Researcher: The target is a TlpA family protein disulfide reductase from Gammaproteobacteria.

Target sequence: MKLLYSFLFLFCFSTIASETAPTPAQALNLAQYQGKVVLLDFWASWCGPCRQSFPWLNQMQQKYRDQGLVIIAINEDEERADAMQFLQKYPAQFSLVFDPQGELASHYQLQGMPTSIFLDRTGQIRFSHAGFFTAKTQDYEHEIQQLLQEDTK

Starting minibinder sequence: EDYHLFEPEDLERLKARIRAGPDSPEGREALEELRRIVRARDPEVDLVEFEVPTDDRGDLYLEMSFYRRRRGARSSRDRRNYEKIYAVAMSLQ

Folding the sequences together gives this model.
């Protein structure tokens, strides 16, 4: 009487698929926002004027969230720790995307910060503003309202 | 629509001159040219101030602050007669 034990060796073929982190464009993933109005805001921790824009962006996100406004702040710091230190002082109530190599800044031909880019519900760029104009925030809000009132094609 | 403060070729030439020495005669001339370009494009701007600080990594960047003279102000030498209208920060790398 001989018992044959079959040891099933699980041969795990480790294909080393290098699962890379998403690119900044993949993390942004604008296609998921079809039908939304999107405000892209470019900022960095060393950007003094960006301190002035964040409270207004928080106010706009809260006011218009339920009407379909999505604010996405694109960070240009090379080191995320520098961005996180800024955010401790100036909290963001909106989404963040990190662009540590400047790929998104280059794609949008950014010259300075803050810069805001307004996308309509079809994803088309409709407005863009370099610098932050506290005297113009009513005009900026009117542009947001205009885009929110438009129908999706 | 894209909005640019400067033509890209002009911007890169001016950044290189400022980066080489913001307090040099050439760097100061480049900052004056930036001032002229901004004023030509935005007639609301009466005064431009520049700072060229370093970030935490030691890299130079440019801060530009743009001012309008208050209505009815009598003296152009009193900074209290100006209101800040916007500011922008720019890498010099």
């Amino acid at each position: 009487m001989k018992l044959l034990y079959s040891f099933l060796f699980l041969f795990c073929f480790s294909t080393i698929a290098s699962e890379t982190a998403p690119t900044p464009a993949q993390a942004l993933n604008l296609a998921q926002y079809q039908g939304k109005v999107v405000l892209l805001d470019f900022w960095a921790s060393w950007c003094g004027p960006c301190r002035q824009s964040f409270p207004w962006l928080n106010q706009m996100q809260q006011k218009y969230r339920d009407q379909g406004l999505v604010i996405i702040a694109i960070n240009e710091d090379e080191e995320r720790a520098d961005a996180m230190q800024f955010l401790q002082k100036y909290p963001a109530q909106f989404s963040l995307v990190f662009d540590p190599q400047g790929e998104l800044a280059s794609h949008y031909q950014l010259q300075g910060m803050p810069t805001s880019i307004f996308l309509d519900r079809t994803g088309q760029i409709r407005f863009s503003h370099a610098g932050f104009f506290t005297a113009k925030t009513q005009d900026y809000e009117h542009e947001i309202q205009q885009l929110l009132q438009e129908d999706t094609k | 629509e894209d909005y640019h403060l400067f033509e890209p070729e002009d911007l890169e030439r001016l950044k290189a001159r400022i980066r080489a020495g913001p307090d040099s005669p050439e760097g100061r001339e480049a900052l004056e040219e930036l001032r002229r370009i901004v004023r030509a494009r935005d007639p609301e701007v009466d005064l431009v101030e520049f700072e060229v600080p370093t970030d935490d990594r030691g890299d130079l960047y440019l801060e530009m602050s743009f001012y309008r003279r208050r209505r009815g102000a009598r003296s152009s030498r009193d900074r209290r007669n100006y209101e800040k209208i916007y500011a922008v920060a720019m890498s010099l790398q």

Modeller: All structures and binding effects here are computed rather than measured, so they may be mistaken.

Researcher: The first trial makes the swaps D55F and Y86F in the binder. What happens?

Modeller: Asp55, on the binder's first strand, rests against target Trp46, and Tyr86, on the third, against target Phe133. Predicted affinity stays about level. Phe55 still meets Trp46 and Phe86 adds target Ala130 and Gly131, but binder Arg57 loses a salt bridge and Tyr61 a hydrogen bond. Gains and losses may cancel, and the start remains the best design so far.

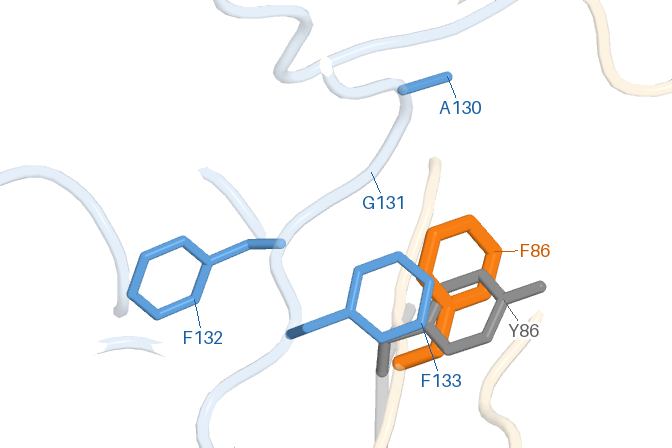
Y86F beside target Ala130, Gly131 and Phe133, with the old side chain gray, the new one orange and target residues blue. These views use one predicted model apiece and draw its polar contacts as dashes; the text counts only contacts that most of the models share.

Researcher: What about F6H with R57W?

Modeller: Both lie in binder loops, where the Phe6 backbone hydrogen-bonds to target Gln111 and Arg57 forms a salt bridge with target Glu78. Predicted affinity falls sharply. The variant cannot be placed reliably on the target, so its contacts are unknown. Losing a positive charge beside acidic residues could hurt, though either swap may be responsible.

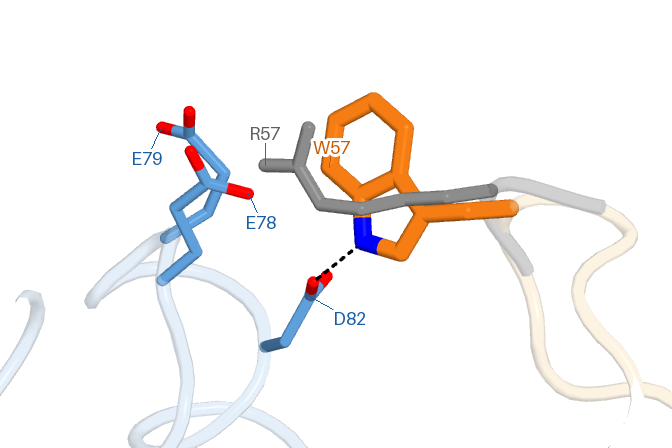
R57W with target Glu78, Glu79 and Asp82.

Researcher: And the loop swaps H4N and P43D?

Modeller: Binder His4 hydrogen-bonds to target Gln109 and touches Gln111, while Pro43 has no lasting contact. This variant is predicted to bind about as tightly as before. Asn4 keeps only the Gln111 contact and Asp43 finds no partner, suggesting that the histidine's hydrogen bonds contribute little.

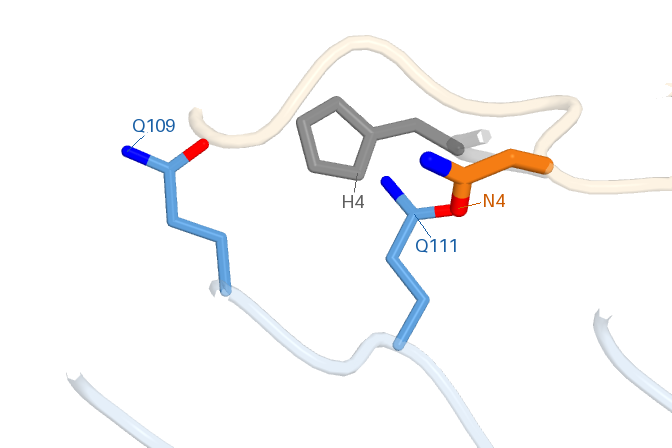
H4N near target Gln109 and Gln111.

Researcher: How do K84E and A89F fare on the third strand?

Modeller: Binder Lys84 has no regular partner, whereas Ala89 sits against target Trp46 and Cys47 and pairs its backbone with Met113. Predicted affinity hardly moves. Glu84 reaches target Pro49, and Phe89 retains only Trp46. The binder shifts, perhaps to accommodate the ring, gaining contacts with target Phe133 and Lys136 while shedding some at its own N-terminus.

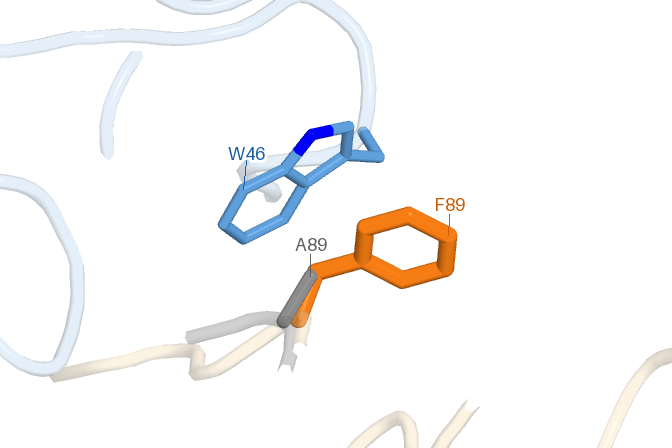
A89F beside target Trp46, with the old binder laid onto the new pose.

Researcher: What does V88M do alone?

Modeller: Val88, also on the third strand, lies over target Gly112, Met113 and Gly131. The swap leaves predicted affinity essentially unchanged. Met88 trades Met113 for target Ala130, and binder Asp55 and Tyr61 each lose an interaction with target Trp46. Either hydrophobic side chain seems acceptable here.

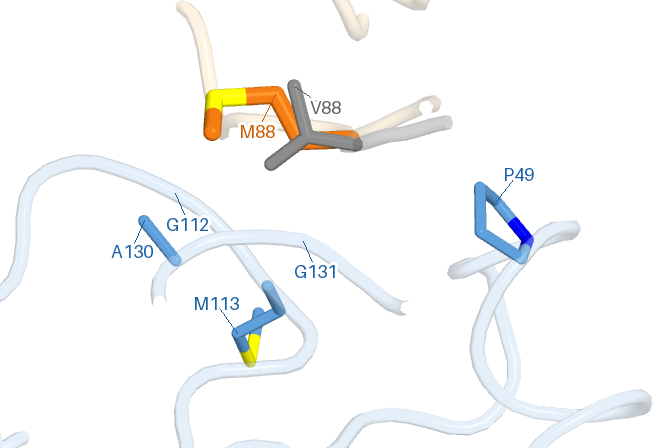
V88M among target Gly112, Met113, Ala130 and Gly131.

Researcher: What follows from F6T and A87F?

Modeller: Binder Phe6 makes that backbone bond to target Gln111, and Ala87, on the third strand, nestles against target Pro49. The variant is predicted to bind far more weakly, and no dependable arrangement emerges. A phenylalanine ring may be too large beside Pro49, but its effect cannot be separated from the loss of Phe6.

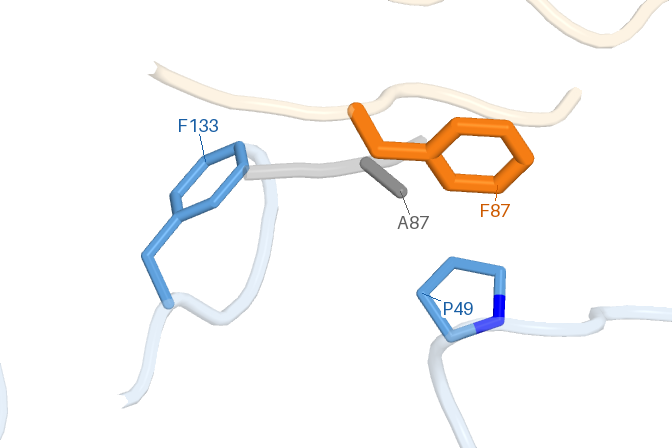
A87F with target Pro49 and Phe133.

Researcher: And L5Q together with L11K?

Modeller: Leu5, in the binder's opening loop, touches target Ala130 and bonds through its backbone to Gln111. Leu11, on the binder's first helix, also leans on Gln111. Predicted affinity falls, leaving the binder's placement uncertain. The polar replacements may disrupt the nonpolar packing that positions this loop.

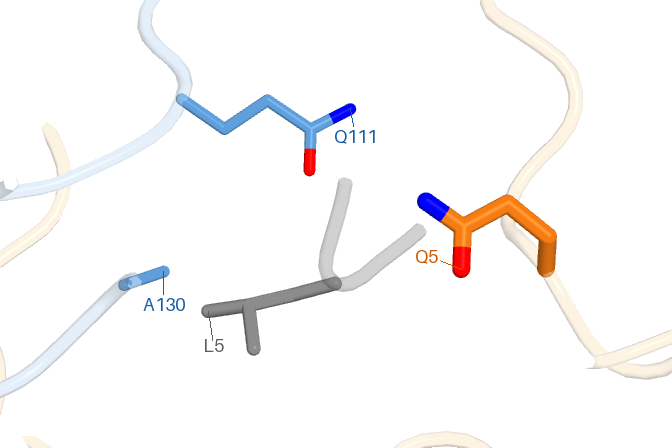
L5Q near target Gln111 and Ala130, with the variant laid onto the earlier design's pose.

Researcher: What about two threonines, L11T and M90T?

Modeller: Binder Leu11 and Met90, the latter on the third strand, both press against target Gln111. This design is predicted to bind more weakly. There is no trustworthy structure to inspect, but short, polar threonines probably cover that glutamine less well than long hydrophobic side chains.

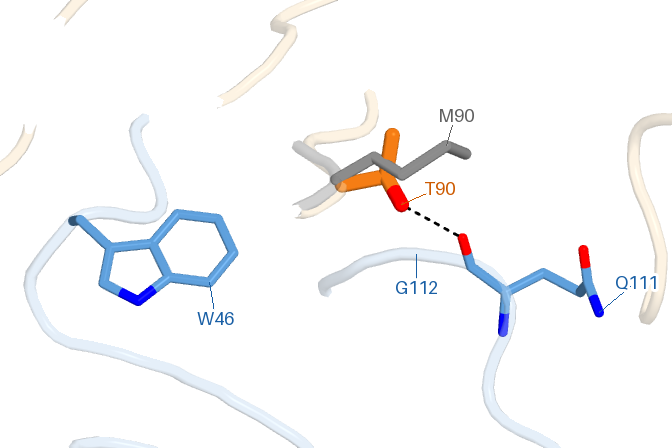
M90T with target Trp46, Gln111 and Gly112.

Researcher: How does the charge reversal E63R turn out?

Modeller: Glu63, on the binder's second strand, hydrogen-bonds to the backbone of target Gly48. With this swap alone, predicted affinity falls. The bound arrangement is unclear, but arginine's side chain cannot accept a hydrogen bond as glutamate's does, and it may also crowd the site.

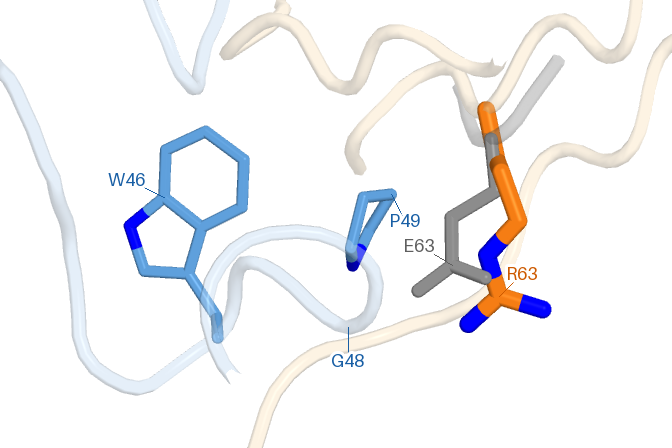
E63R near target Trp46, Gly48 and Pro49.

Researcher: And Y3Q with H4Y, in the opening loop?

Modeller: Binder Tyr3 lies against target Ser128 and bonds to it through the backbone, while His4 engages target Gln109 and Gln111. Predicted affinity holds steady. Gln3 has no persistent contact, while Tyr4 keeps a hydrogen bond to Gln109 and touches Gln111. Tyr3 therefore looks replaceable. The start is still the best design so far.

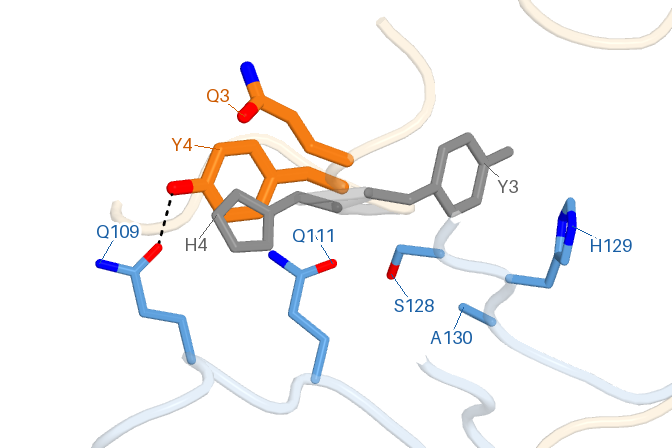
Y3Q and H4Y with target Gln109, Gln111 and Ser128.

Researcher: What happens with Y3L and V88M?

Modeller: Binder Tyr3 meets target Ser128, and Val88 covers target Gly112, Met113 and Gly131. Predicted affinity rises, and both swaps carry forward. Leu3 reaches target Thr115 and Ile117 as well as Ser128, and Met88 picks up target Ala130, although binder Leu5 loses that contact and Arg57 its salt bridge. Since V88M alone makes little difference, leucine's hydrophobic fit against the target's strands is the likelier cause, possibly helped by methionine.

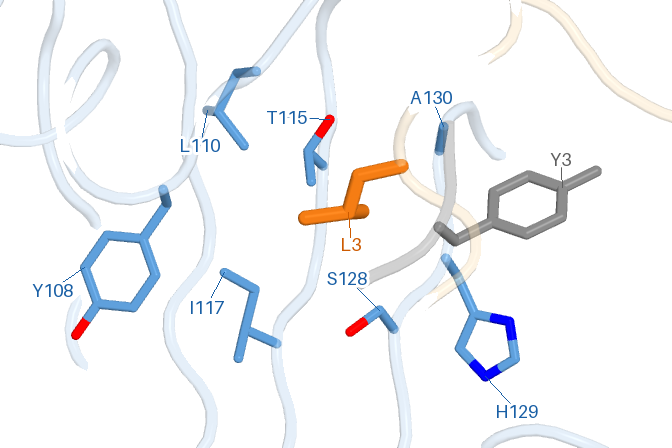
Y3L among target Thr115, Ile117 and Ser128.

Researcher: On that design, what do H4R and K84E do?

Modeller: Here binder His4 hydrogen-bonds to the backbone of target Gln109, and Lys84 lies along target Phe133. There is no appreciable change in predicted affinity. Arg4 only grazes target Gln111 and Glu84 target Gln52, while Leu3 adds target His129. Neither original side chain seems essential, and neither swap is kept.

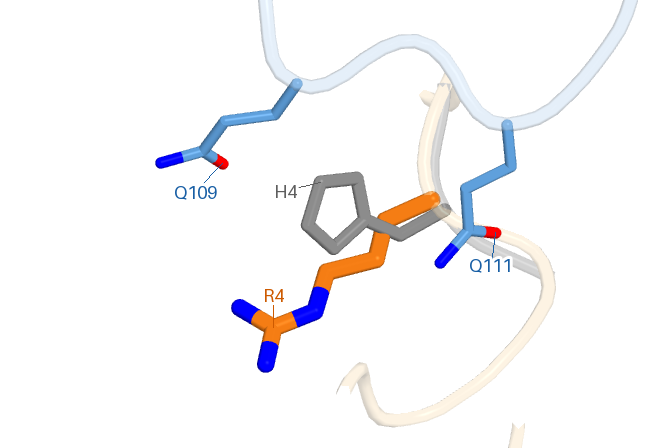
H4R beside target Gln109 and Gln111.

Researcher: What about P53F and D59R?

Modeller: Neither Pro53, on the binder's first strand, nor Asp59, on its second, consistently touches the target. The variant is predicted to bind more tightly and becomes the best design so far. Arg59 forms salt bridges with target Glu78 and Glu79, while Phe53 just brushes target Trp46. Binder Glu63 now rests on target Pro49, but it and Tyr61 lose hydrogen bonds, and Leu3 leaves target Thr115. Turning a negative charge positive beside an acidic loop plausibly drives the gain, though the swaps are not separated.

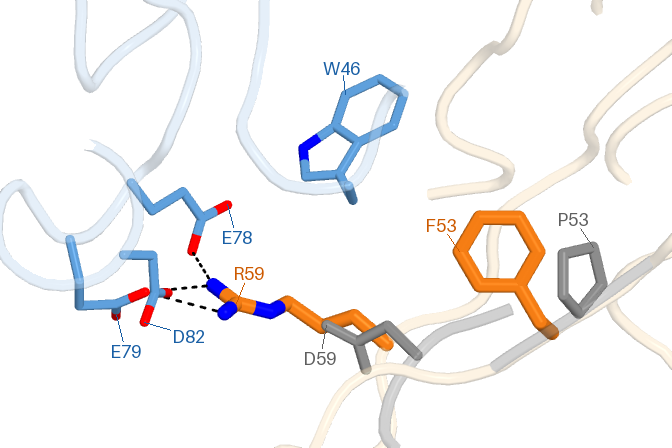
D59R and P53F with target Trp46, Glu78 and Glu79.

Researcher: And E1D with H4N?

Modeller: In the binder's opening loop, Glu1 skims target Ser128 and His4 now rests on target Gln111. Predicted affinity is much the same, so neither swap stays. Asp1 still skims Ser128, and Asn4 lightly touches target Gln109 and Gln111. Such marginal contacts probably matter little.

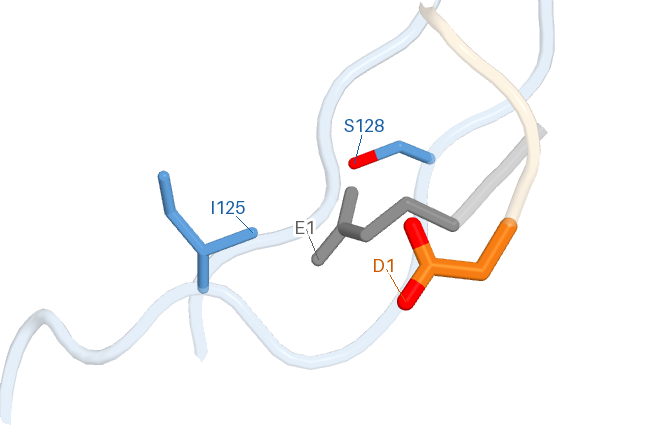
E1D near target Ile125 and Ser128.

Researcher: How do two tyrosines, F6Y and R57Y, fare?

Modeller: Binder Phe6 both bonds to and lies against target Gln111, and Arg57 now forms salt bridges with target Glu79 and Asp82. The pair is predicted to bind more weakly. Tyr6 keeps only the backbone bond, Tyr57 touches Glu79 without either bridge, and binder Ala87 loses its backbone pairing with target Phe132. The missing charge is a reasonable explanation, but the change at position 6 may contribute.

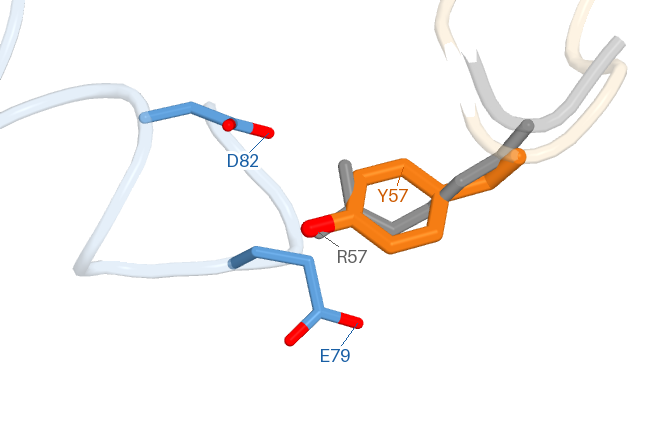
R57Y beside target Glu79 and Asp82.

Researcher: What does H4K do by itself?

Modeller: Binder His4 sits against target Gln111. Predicted affinity is practically unaltered, and histidine stays. Lys4 makes only a glancing contact with Gln111, which fits the tolerance suggested by asparagine, tyrosine and arginine at this position.

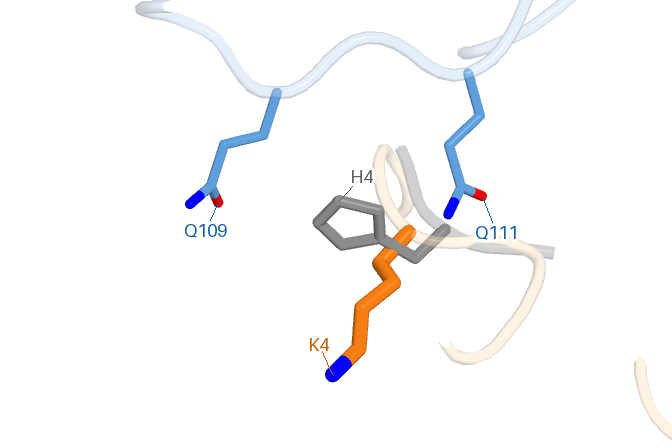
H4K with target Gln109 and Gln111.

Researcher: And E7P with R59E?

Modeller: Glu7, in the binder's opening loop, scarcely reaches target Gln111, while Arg59 pairs with target Glu78 and Glu79. Here predicted affinity falls. Pro7 keeps the faint contact, but Glu59 loses both partners. Repulsion from the acidic loop is a likely reason, although proline could also constrain the binder's backbone unfavorably.

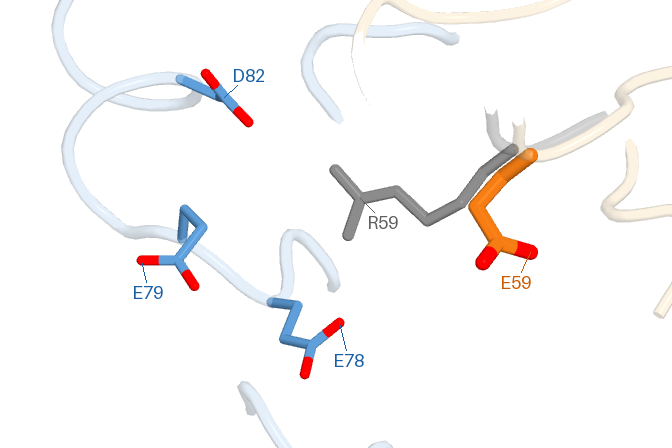
R59E near target Glu78, Glu79 and Asp82.

Researcher: What happens with Y86G?

Modeller: Tyr86, on the binder's third strand, leans on target Phe133. Predicted affinity rises, and the swap is kept. Gly86 itself only brushes target Phe132, Phe133 and Thr134. However, binder Phe66 now meets Phe133, binder Ile85 pairs its backbone with Thr134, and binder Asp42 forms a salt bridge with target Lys136. Removing the ring apparently lets this target loop settle closer.

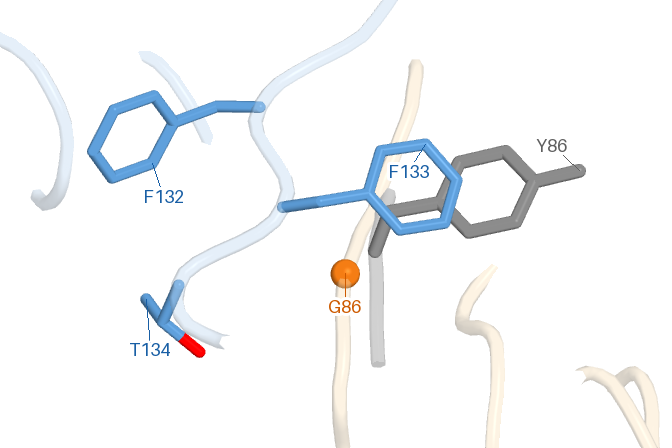
Y86G beside target Phe132, Phe133 and Thr134.

Researcher: Which design is best overall?

Modeller: The one carrying Y3L, P53F, D59R, Y86G and V88M. It is predicted to bind far more tightly than the start, with a confidently modelled interface.

Final sequence: EDLHLFEPEDLERLKARIRAGPDSPEGREALEELRRIVRARDPEVDLVEFEVFTDDRGRLYLEMSFYRRRRGARSSRDRRNYEKIGAMAMSLQ

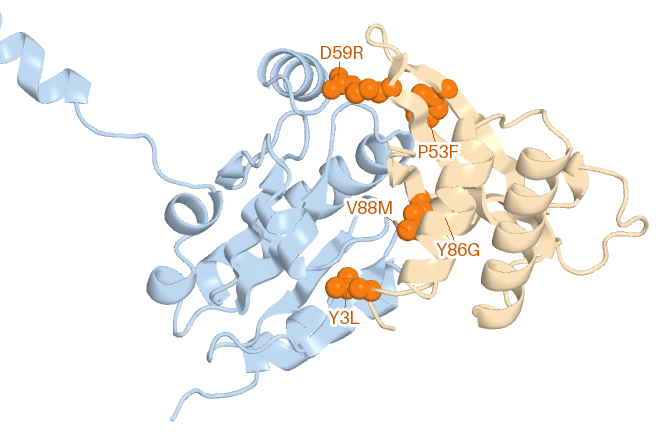
The final complex, with the target pale blue, the binder pale orange and side chains that differ from the start as orange spheres.

Researcher: So what does this target want from a binder?

Modeller: The predictions favor a binder strand, positions 85 to 89, whose backbone pairs with target Met113, Phe132, Thr134 and Ala135. Small side chains suit it: glycine at 86 and probably alanine at 87. Alanine at 89 preserves the pairing, although phenylalanine is tolerated in a shifted pose, and position 88 takes methionine or valine.

They also favor arginines at binder positions 57 and 59, facing target Glu78, Glu79 and Asp82, and leucine at 3 against target Ile117. Hydrophobic residues at binder positions 5, 6, 11 and 90 appear worth keeping around target Gln111, while position 4 accepts varied side chains.

The predictions argue against arginine at 63. Less certainly, because those swaps come in pairs, they discourage removing either positive charge near the acidic loop, replacing Phe6, adding bulk at 87, or making positions 5, 11 and 90 polar.